Biochemist: The target is a LytTR family transcriptional regulator, or possibly one domain of it, with this sequence: MQTFFFVKEQGRYVRVDFASILFIEARSNYVQIVTGSRVFMCLVSMRQIEKLLPADSFCRVHRSYIVGISSIQSFDKERIYLDDRMIPIGDRYRSALHRSVTMVRCKNGDSVLMGEEDESFVLMDDED

The starting design is a 91-residue minibinder: NNDDDDPLTPDKTEFMLKMIAGLQKATNDAAEREGLSGREIRQLARLAGDHMEKSQKVFKRKKRAGELDIDKLVDELIAIWKRLLEAELRK

The predicted pose of the binder on its target:
Amino acid sequence: MQTFFFVKEQGRYVRVDFASILFIEARSNYVQIVTGSRVFMCLVSMRQIEKLLPADSFCRVHRSYIVGISSIQSFDKERIYLDDRMIPIGDRYRSALHRSVTMVRCKNGDSVLMGEEDESFVLMDDED
Amino acid sequence: NNDDDDPLTPDKTEFMLKMIAGLQKATNDAAEREGLSGREIRQLARLAGDHMEKSQKVFKRKKRAGELDIDKLVDELIAIWKRLLEAELRK
């Protein structure tokens, strides 16, 4: 299974490692692939590039954004935060985001009753 | 208006590919030369995208007017980008 693809730049194909991609942004007729050190611009659709990315490492979060899951620092209902950038979460994409990331859900701290248990669980990311 | 959907005709495709090559080269060359942080590179990517959107409007206007010279237009728009890029780096 490949962990990279090639993007044409200046007459040759340049390797782009999936792990280096922070996010991909759709513009009118092209996409920007943004890494920590370079920007690539490709005349392709979001649908086309989404098919080239591993589904366990990337999530389409908006009609105009695909994010690298490992680049997400935090998120709320409406936005994903990468270091110094905010990316909107589209309503139709929110469920897919929640399925793509592991979230620790703690019991609501309203009360602790003896002999009664509220549903609570802790989900931990797998670690080798 | 379907013109706002910007279909990729052969001349639009040529324009876009030449613009992409110039914008990508100028932006990444500056990032390497100046040793820009990832934060700064993300800012330049946003500005380059904004410039490309404006450039597509200019392309559409020139084409409608029968005044389209793709190579000349690309050269002018990339020169403008290089000036915008230099101004941003001086901040």
């Amino acid at each position: 299974m490949q962990t990279f693809f090639f993007v044409k730049e200046q007459g040759r194909y340049v390797r782009v490692d999936f792990a280096s991609i922070l996010f991909i942004e759709a513009r009118s007729n092209y996409v920007q692939i943004v890494t920590g050190s370079r920007v690539f611009m490709c005349l392709v659709s979001m649908r086309q590039i989404e098919k080239l990315l591993p589904a366990d490492s990337f999530c389409r979060v908006h009609r105009s954004y695909i994010v690298g899951i490992s680049s997400i620092q935090s998120f709320d209902k409406e936005r994903i935060y990468l270091d110094d950038r905010m990316i909107p979460i589209g309503d139709r994409y929110r469920s897919a985001l929640h399925r793509s990331v592991t979230m620790v859900r703690c019991k609501n701290g309203d009360s602790v009753l003896m002999g009664e248990e509220d549903e609570s669980f802790v989900l931990m990311d797998d670690e080798d | 208006n379907n013109d706002d959907d910007d279909p990729l005709t052969p001349d639009k495709t040529e324009f876009m590919l030449k613009m992409i090559a110039g914008l990508q080269k100028a932006t990444n060359d500056a990032a390497e030369r100046e040793g820009l942080s990832g934060r700064e590179i993300r800012q330049l990517a946003r500005l380059a995208g904004d410039h490309m959107e404006k450039s597509q409007k200019v392309f559409k206007r020139k084409k409608r007017a029968g005044e389209l010279d793709i190579d000349k237009l690309v050269d002018e728009l990339i020169a403008i980008w290089k000036r915008l890029l230099e101004a941003e780096l001086r901040k």

Where does it sit?

Structural biologist: The structures and binding effects here are all computed rather than measured, and may be mistaken. The binder's N-terminal loop and first two helices cover the target's Tyr30, Val39, Met41 and Leu43. Around those lie the target's polar Glu9, Gln10, Arg27, Asn29 and Asp84. Each step puts one mutation into the incumbent, the best binder so far, and is judged against it.

Biochemist: Take A21D. The binder's Ala21, in helix 1, hydrogen-bonds through its backbone to the target's Gln10. What is the expected outcome?

Structural biologist: Binding is likely improved, and A21D is carried forward. Asp21 rests against Gln10 and hydrogen-bonds to both its side chain and its backbone. A carboxylate can accept hydrogen bonds where a methyl cannot, which probably explains the gain.

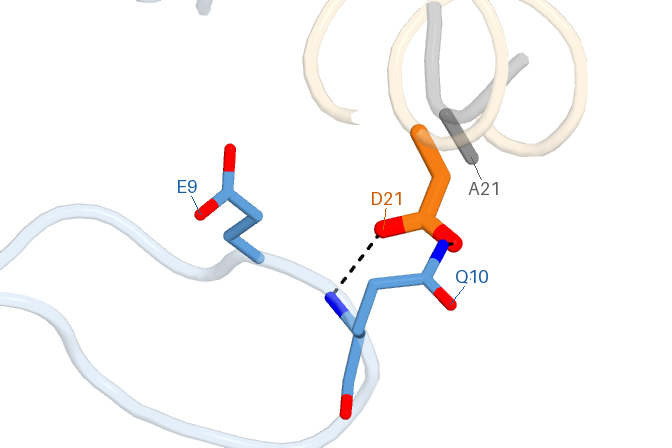
A21D beside the target's Glu9 and Gln10, with the old side chain gray, the new one orange and target residues blue. The close-ups each come from a single predicted structure, whose polar contacts are dashed; only those that persist from model to model count as bonds in the text.

Biochemist: In helix 2, the binder's Ala45 touches the target's Val39 and makes a backbone hydrogen bond to Gln32. Would A45I strengthen binding?

Structural biologist: No, it is predicted to weaken it, so the incumbent stays. Ile45 keeps both contacts and also presses on Gln32, while the binder's Gln24 loses a hydrogen bond to the backbone of the target's Lys8. A side chain that branches so close to the helix may fit awkwardly here.

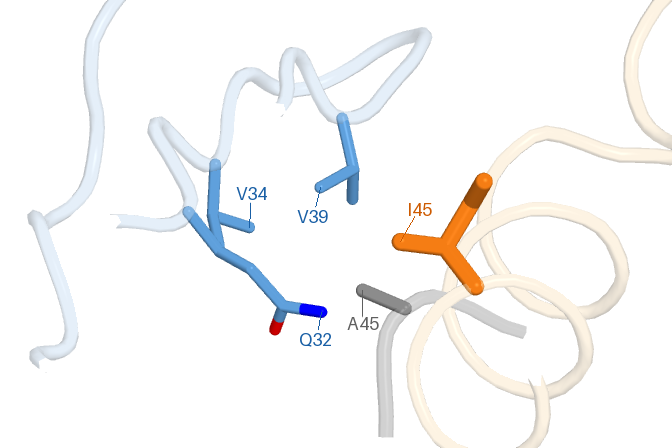
A45I with the target's Gln32, Val34 and Val39.

Biochemist: The binder's Asp50, also in helix 2, forms a salt bridge with the target's Arg27. Does D50N gain or lose affinity?

Structural biologist: Likely neither, and we keep the incumbent. Asn50 hydrogen-bonds to the same arginine, so a neutral acceptor seems able to stand in for the charge.

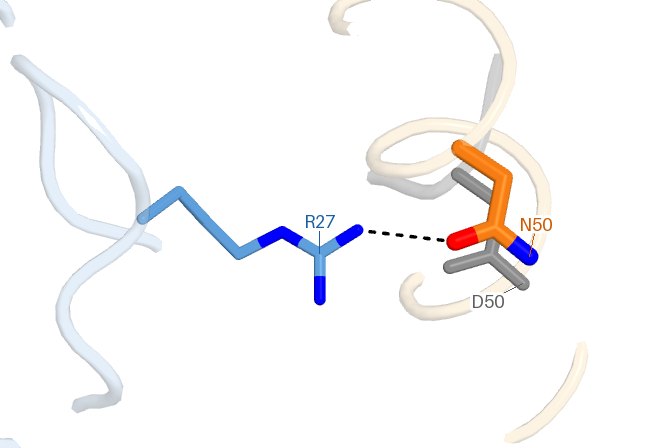
D50N with the target's Arg27.

Biochemist: The binder's Ser37, in the loop before helix 2, just grazes the target's Gly36. Does S37D retain, exceed or fall short of the incumbent's binding?

Structural biologist: It is predicted to retain it, and is not adopted. Asp37 is just as peripheral, with no evident partner for its charge.

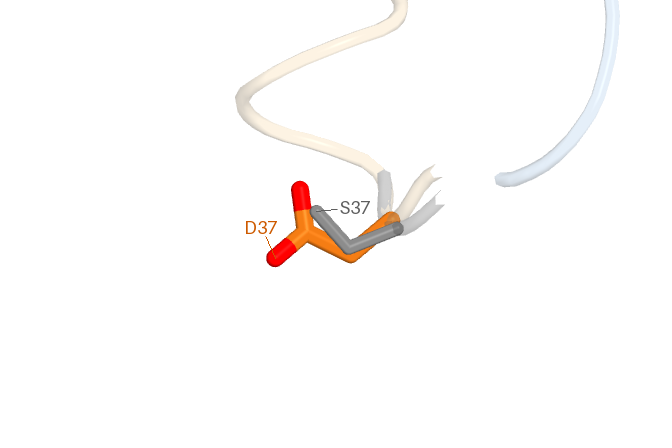
S37D, with no target residue near enough to be drawn.

Biochemist: Back to the binder's Ala45, against the target's Val39 and Gln32. Does A45Y improve binding?

Structural biologist: Yes, modelled binding improves, and the incumbent now carries A21D/A45Y. Tyr45 keeps the alanine's contacts and reaches the target's Met41, which isoleucine does not. I infer that shape matters more than added bulk: tyrosine branches farther from the backbone and can lay its ring against the methionine. Other shifts may contribute. The binder's Asn1 settles against the target's Asn29, Tyr30 and Ser45, although the binder's Asp21 loses part of its hold on Gln10.

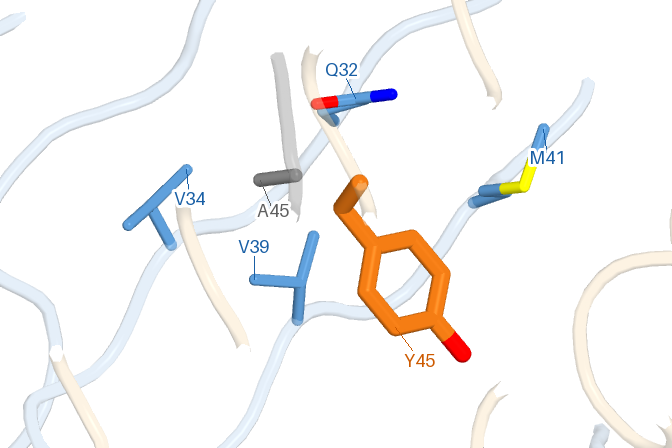
A45Y with the target's Gln32, Val34, Val39 and Met41.

Biochemist: In the N-terminal loop, the binder's Asp5 lies against the target's Ser28 and Asn29, hydrogen-bonding to the latter's backbone. Should D5E be avoided?

Structural biologist: Not necessarily; it is predicted to be neutral, and the incumbent stands. The longer Glu5 finds no stable contact, and the binder's Asn1 loses its new packing. That suggests this loop contributes little.

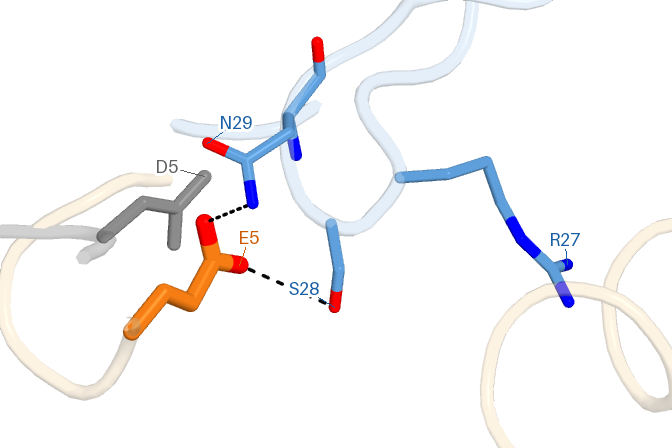
D5E with the target's Arg27, Ser28 and Asn29.

Biochemist: The binder's Gly38, at the start of helix 2, brushes the target's Gly36 and Ser37. What do you expect from G38P?

Structural biologist: Binding likely comparable to the incumbent's, so Gly38 stays. Pro38 sits against the target's Ser37. Proline is often tolerated in a helix's first turn, but this contact seems too marginal to help.

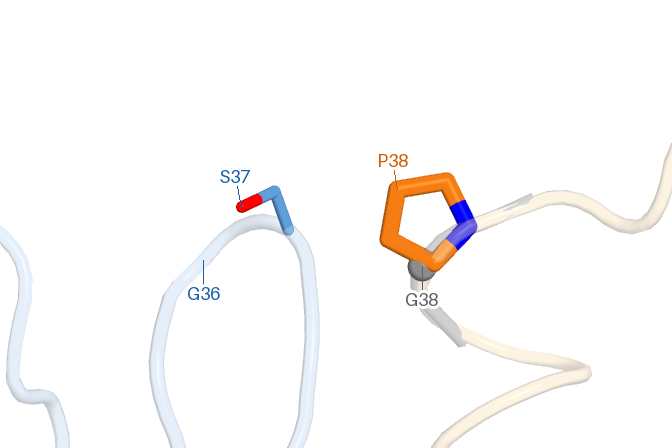
G38P with the target's Gly36 and Ser37.

Biochemist: The binder's Asp3, in the N-terminal loop, makes only glancing contact with the target's Arg47. Would binding be stronger with D3Y?

Structural biologist: No, it is expected to stay about the same, so nothing is carried forward. Tyr3 has no lasting contact with the target, and a ring presumably needs a surface to lie on before it adds anything.

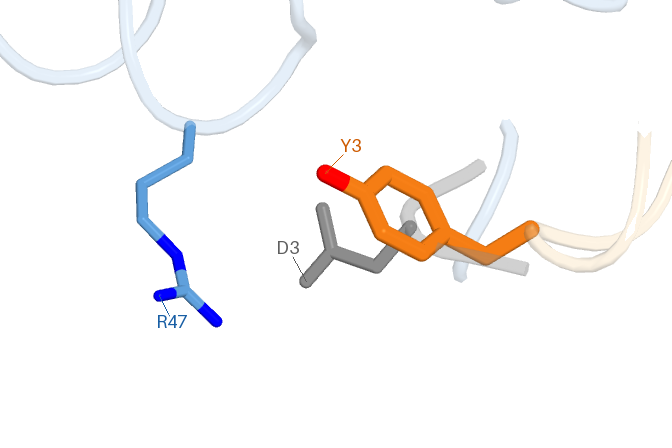
D3Y with the target's Arg47.

Biochemist: The binder's Gln56, in helix 2, hydrogen-bonds to the backbone of the target's Ser28. Is Q56V likely to gain or lose affinity?

Structural biologist: Affinity probably holds, and the incumbent remains. Val56 cannot make that bond and finds no replacement. Such a bond at the edge of the site may be worth little more than one to water.

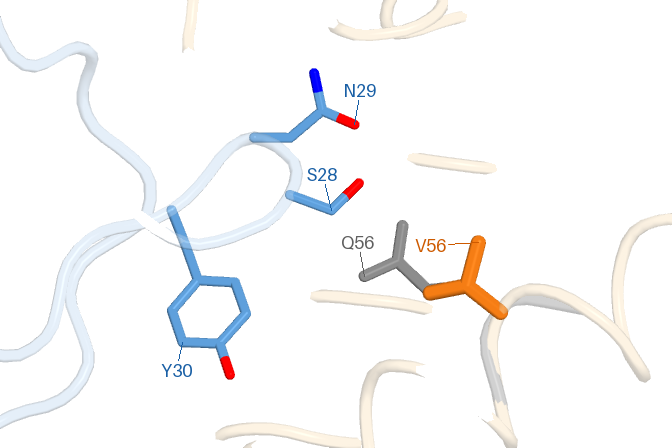
Q56V with the target's Ser28, Asn29 and Tyr30.

Biochemist: The backbone of the binder's Asp6, in the N-terminal loop, hydrogen-bonds to the target's Asn29. Does D6E match, exceed or fall short of the incumbent?

Structural biologist: It matches it in predicted binding, without replacing it. Glu6 only skims Asn29. The binder's Asn2 takes up contacts with the target's Ala26, Tyr30 and Ser45 as Asn1 loses its packing, so the loop may have several equivalent arrangements.

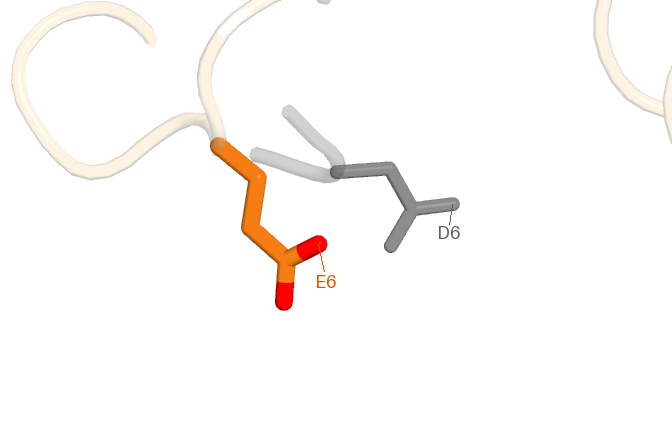
D6E, with no target residue within drawing range.

Biochemist: The binder's Glu53, in helix 2, pairs with the target's Arg27 in the starting design but has no stable contact in the incumbent. Does E53D improve binding?

Structural biologist: No, computed binding is on a par, so Glu53 stays. Asp53 does form a salt bridge with Arg27. The binder's Asp50 already serves that arginine in the incumbent, so another acid may be redundant.

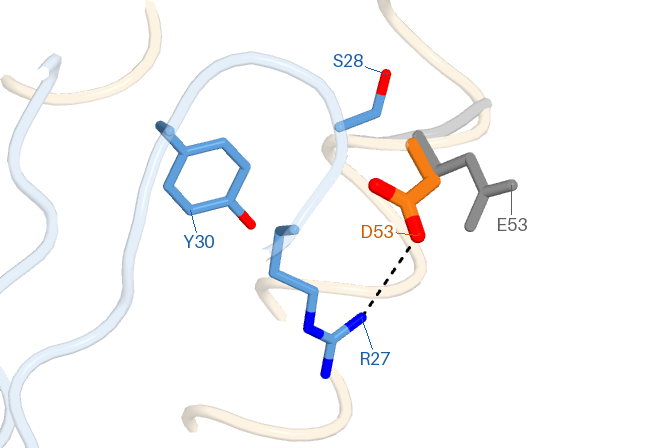
E53D with the target's Arg27, Ser28 and Tyr30.

Biochemist: The binder's Asn2, near the tip of the loop, lightly touches the target's Arg27 and Arg63. Is N2F one to avoid?

Structural biologist: Not necessarily; the prediction is neutral, and the incumbent is unchanged. Phe2 lies against the target's Asn29, Val44 and Ser45, while the binder's Asn1 leaves Asn29 and Tyr30. It looks like one set of contacts traded for another.

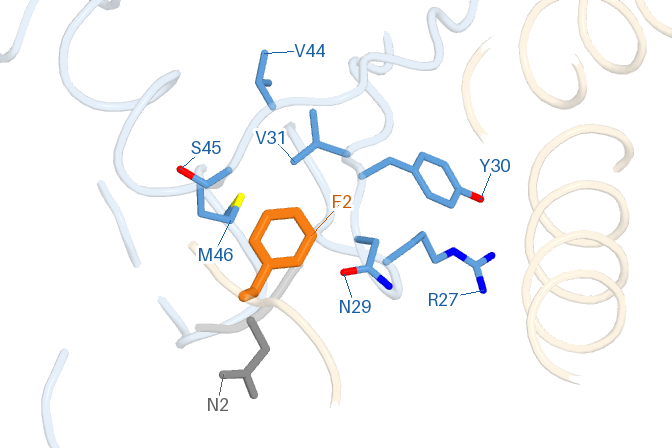
N2F with target residues including Asn29, Val44 and Ser45.

Biochemist: The binder's Arg42, in helix 2, rests on the target's Leu22 and Val34, hydrogen-bonds to the Gly36 backbone and forms a salt bridge with Asp84. What is the expected result of R42A?

Structural biologist: Likely comparable binding, and Arg42 is kept. Ala42 has only faint contact with the target's Val34 and Val39, so the contacts don't readily explain this. Perhaps alanine's preference for helices offsets the loss, or the binder's Arg39 is partner enough for Asp84.

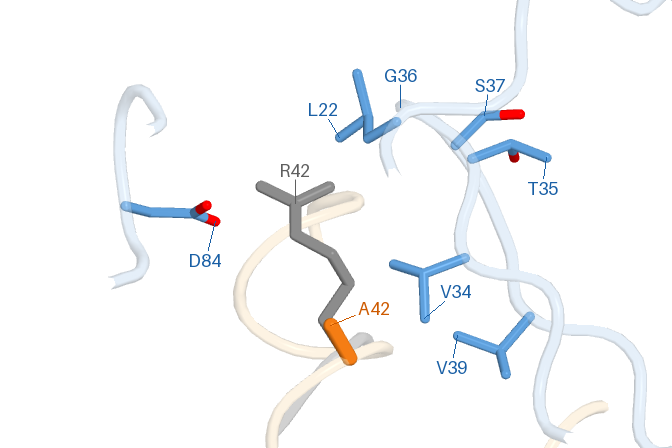
R42A with target residues including Leu22, Val34, Gly36 and Asp84.

Biochemist: The binder's Met52, in helix 2, leans on the target's Tyr30. If it carried M52F, would the binder hold more tightly?

Structural biologist: No, predicted binding stays about the same, and so does the incumbent. Phe52 keeps Tyr30 and adds the target's Met41. Several binder side chains already cover that methionine, which may leave little to gain.

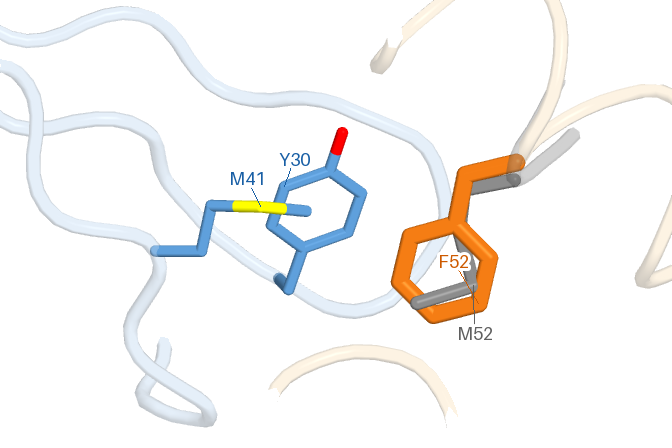
M52F with the target's Tyr30 and Met41.

Biochemist: Return to the binder's Asn2 and its light contact with the target's Arg27 and Arg63. Does N2S gain or lose affinity?

Structural biologist: Likely neither, so Asn2 remains. Ser2 hydrogen-bonds to Arg63, while the binder's Asp5 and Asp6 lose contacts with the target's Asn29. Since asparagine, phenylalanine and serine fare alike, this position appears indifferent to size and polarity.

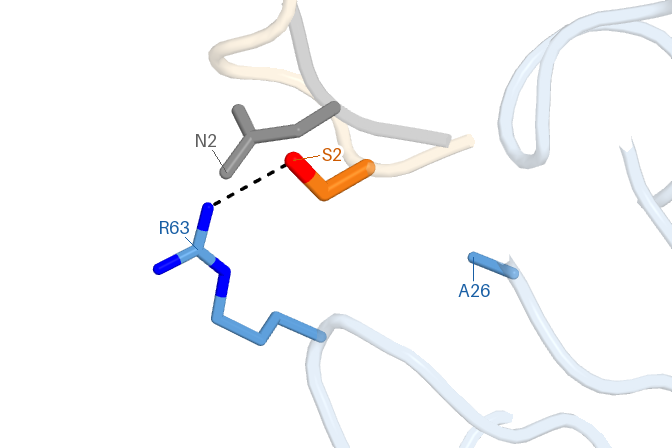
N2S with the target's Ala26 and Arg63.

Biochemist: The binder's Lys25, in helix 1, lies along the target's Gln10. Does K25Q retain the incumbent's binding, exceed it or fall short?

Structural biologist: It is expected to retain it, and is not taken forward. Gln25 scarcely reaches Gln10, which suggests that neither the lysine's packing nor its charge matters much.

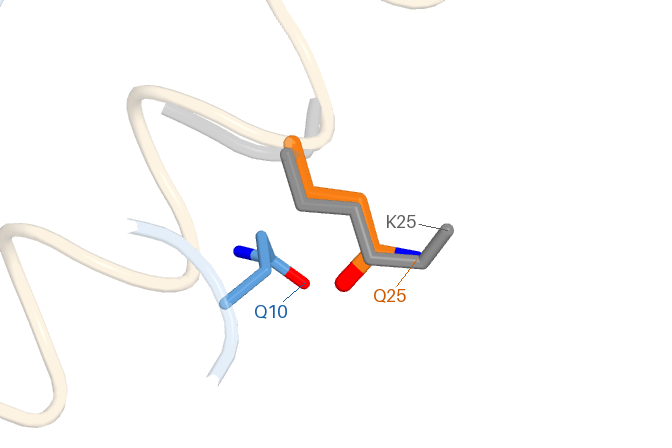
K25Q with the target's Gln10.

Biochemist: The binder's Asn1 nestles against the target's Asn29, Tyr30, Val31 and Ser45, and hydrogen-bonds to the backbones of Arg27, Val44 and Met46. Is binding improved with N1H?

Structural biologist: No, it is modelled as on a par, and the incumbent holds. His1 still sits on Asn29, Tyr30 and Ser45, and makes backbone-to-backbone hydrogen bonds with Tyr30, Val44 and Met46. Such bonds need no particular side chain, which may explain the tolerance.

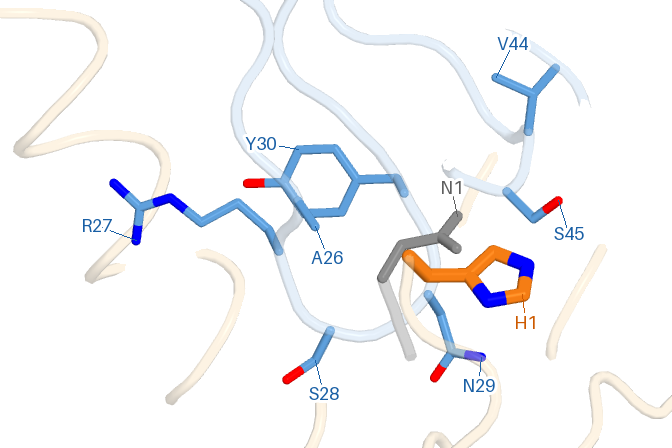
N1H with target residues including Asn29, Tyr30, Val44 and Ser45.

Biochemist: The binder's Asn28, in helix 1, hydrogen-bonds to the target's Glu9. Should we avoid N28K?

Structural biologist: Not necessarily; it is computed to be neutral, and we stay with Asn28. Lys28 lies against the target's Arg38 instead of pairing with Glu9. The new packing may make up for the lost bond.

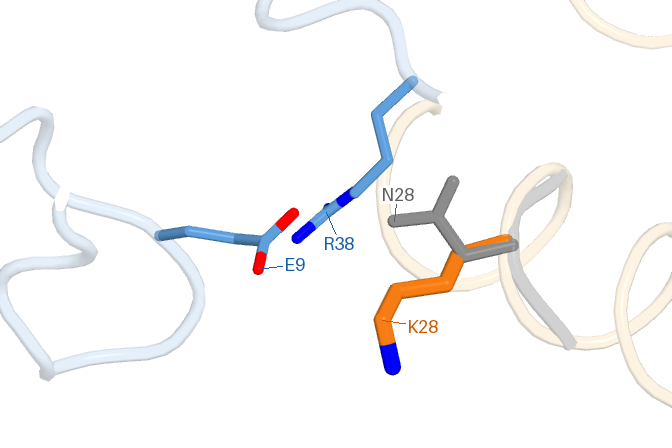
N28K with the target's Glu9 and Arg38.

Biochemist: The binder's Arg46, in helix 2, makes a backbone hydrogen bond to the target's Arg27 and sits near the like charge of Arg85. What is the outlook for R46K?

Structural biologist: Binding is likely comparable, leaving the incumbent in place. Lys46 keeps the backbone bond and is still a positive charge near Arg85, so any repulsion presumably persists.

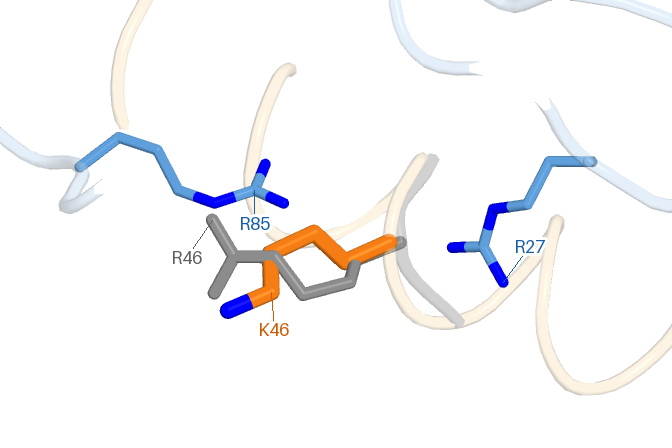
R46K with the target's Arg27 and Arg85.

Biochemist: Which design comes out best overall?

Structural biologist: A21D/A45Y, which is predicted to bind far better than the starting design, with a confidently modelled interface. Its sequence is: NNDDDDPLTPDKTEFMLKMIDGLQKATNDAAEREGLSGREIRQLYRLAGDHMEKSQKVFKRKKRAGELDIDKLVDELIAIWKRLLEAELRK

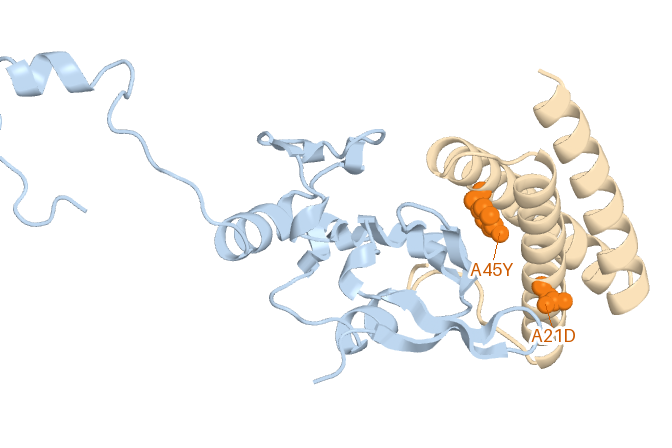
The whole final complex, with the target pale blue, the binder pale orange and the side chains changed by A21D/A45Y as orange spheres.

Biochemist: So what does this target want from a binder?

Structural biologist: The predictions favor an aspartate at binder position 21, hydrogen-bonding to the target's Gln10, and a tyrosine at position 45, spanning the target's Val39 and Met41. They disfavor isoleucine at 45, possibly because it branches too near the backbone.

The modelled core is hydrophobic: the binder's Leu8, Met16, Leu17, Ile20, Leu23 and Met52 cover the target's Tyr30, Met41 and Leu43. Beside it, the binder's Gln24 hydrogen-bonds to the target's Glu9 and Met41 backbone. Of these positions only 52 is varied, and it accepts phenylalanine, so the case for keeping the rest comes from structure alone.

The rim looks permissive. Binder position 50 can meet the target's Arg27 with an acid or an amide, and even the well-connected Arg42 can go without a predicted cost. Avoid counting on an extra salt bridge at the rim or on contacts from the N-terminal loop, which come and go while predicted binding holds steady.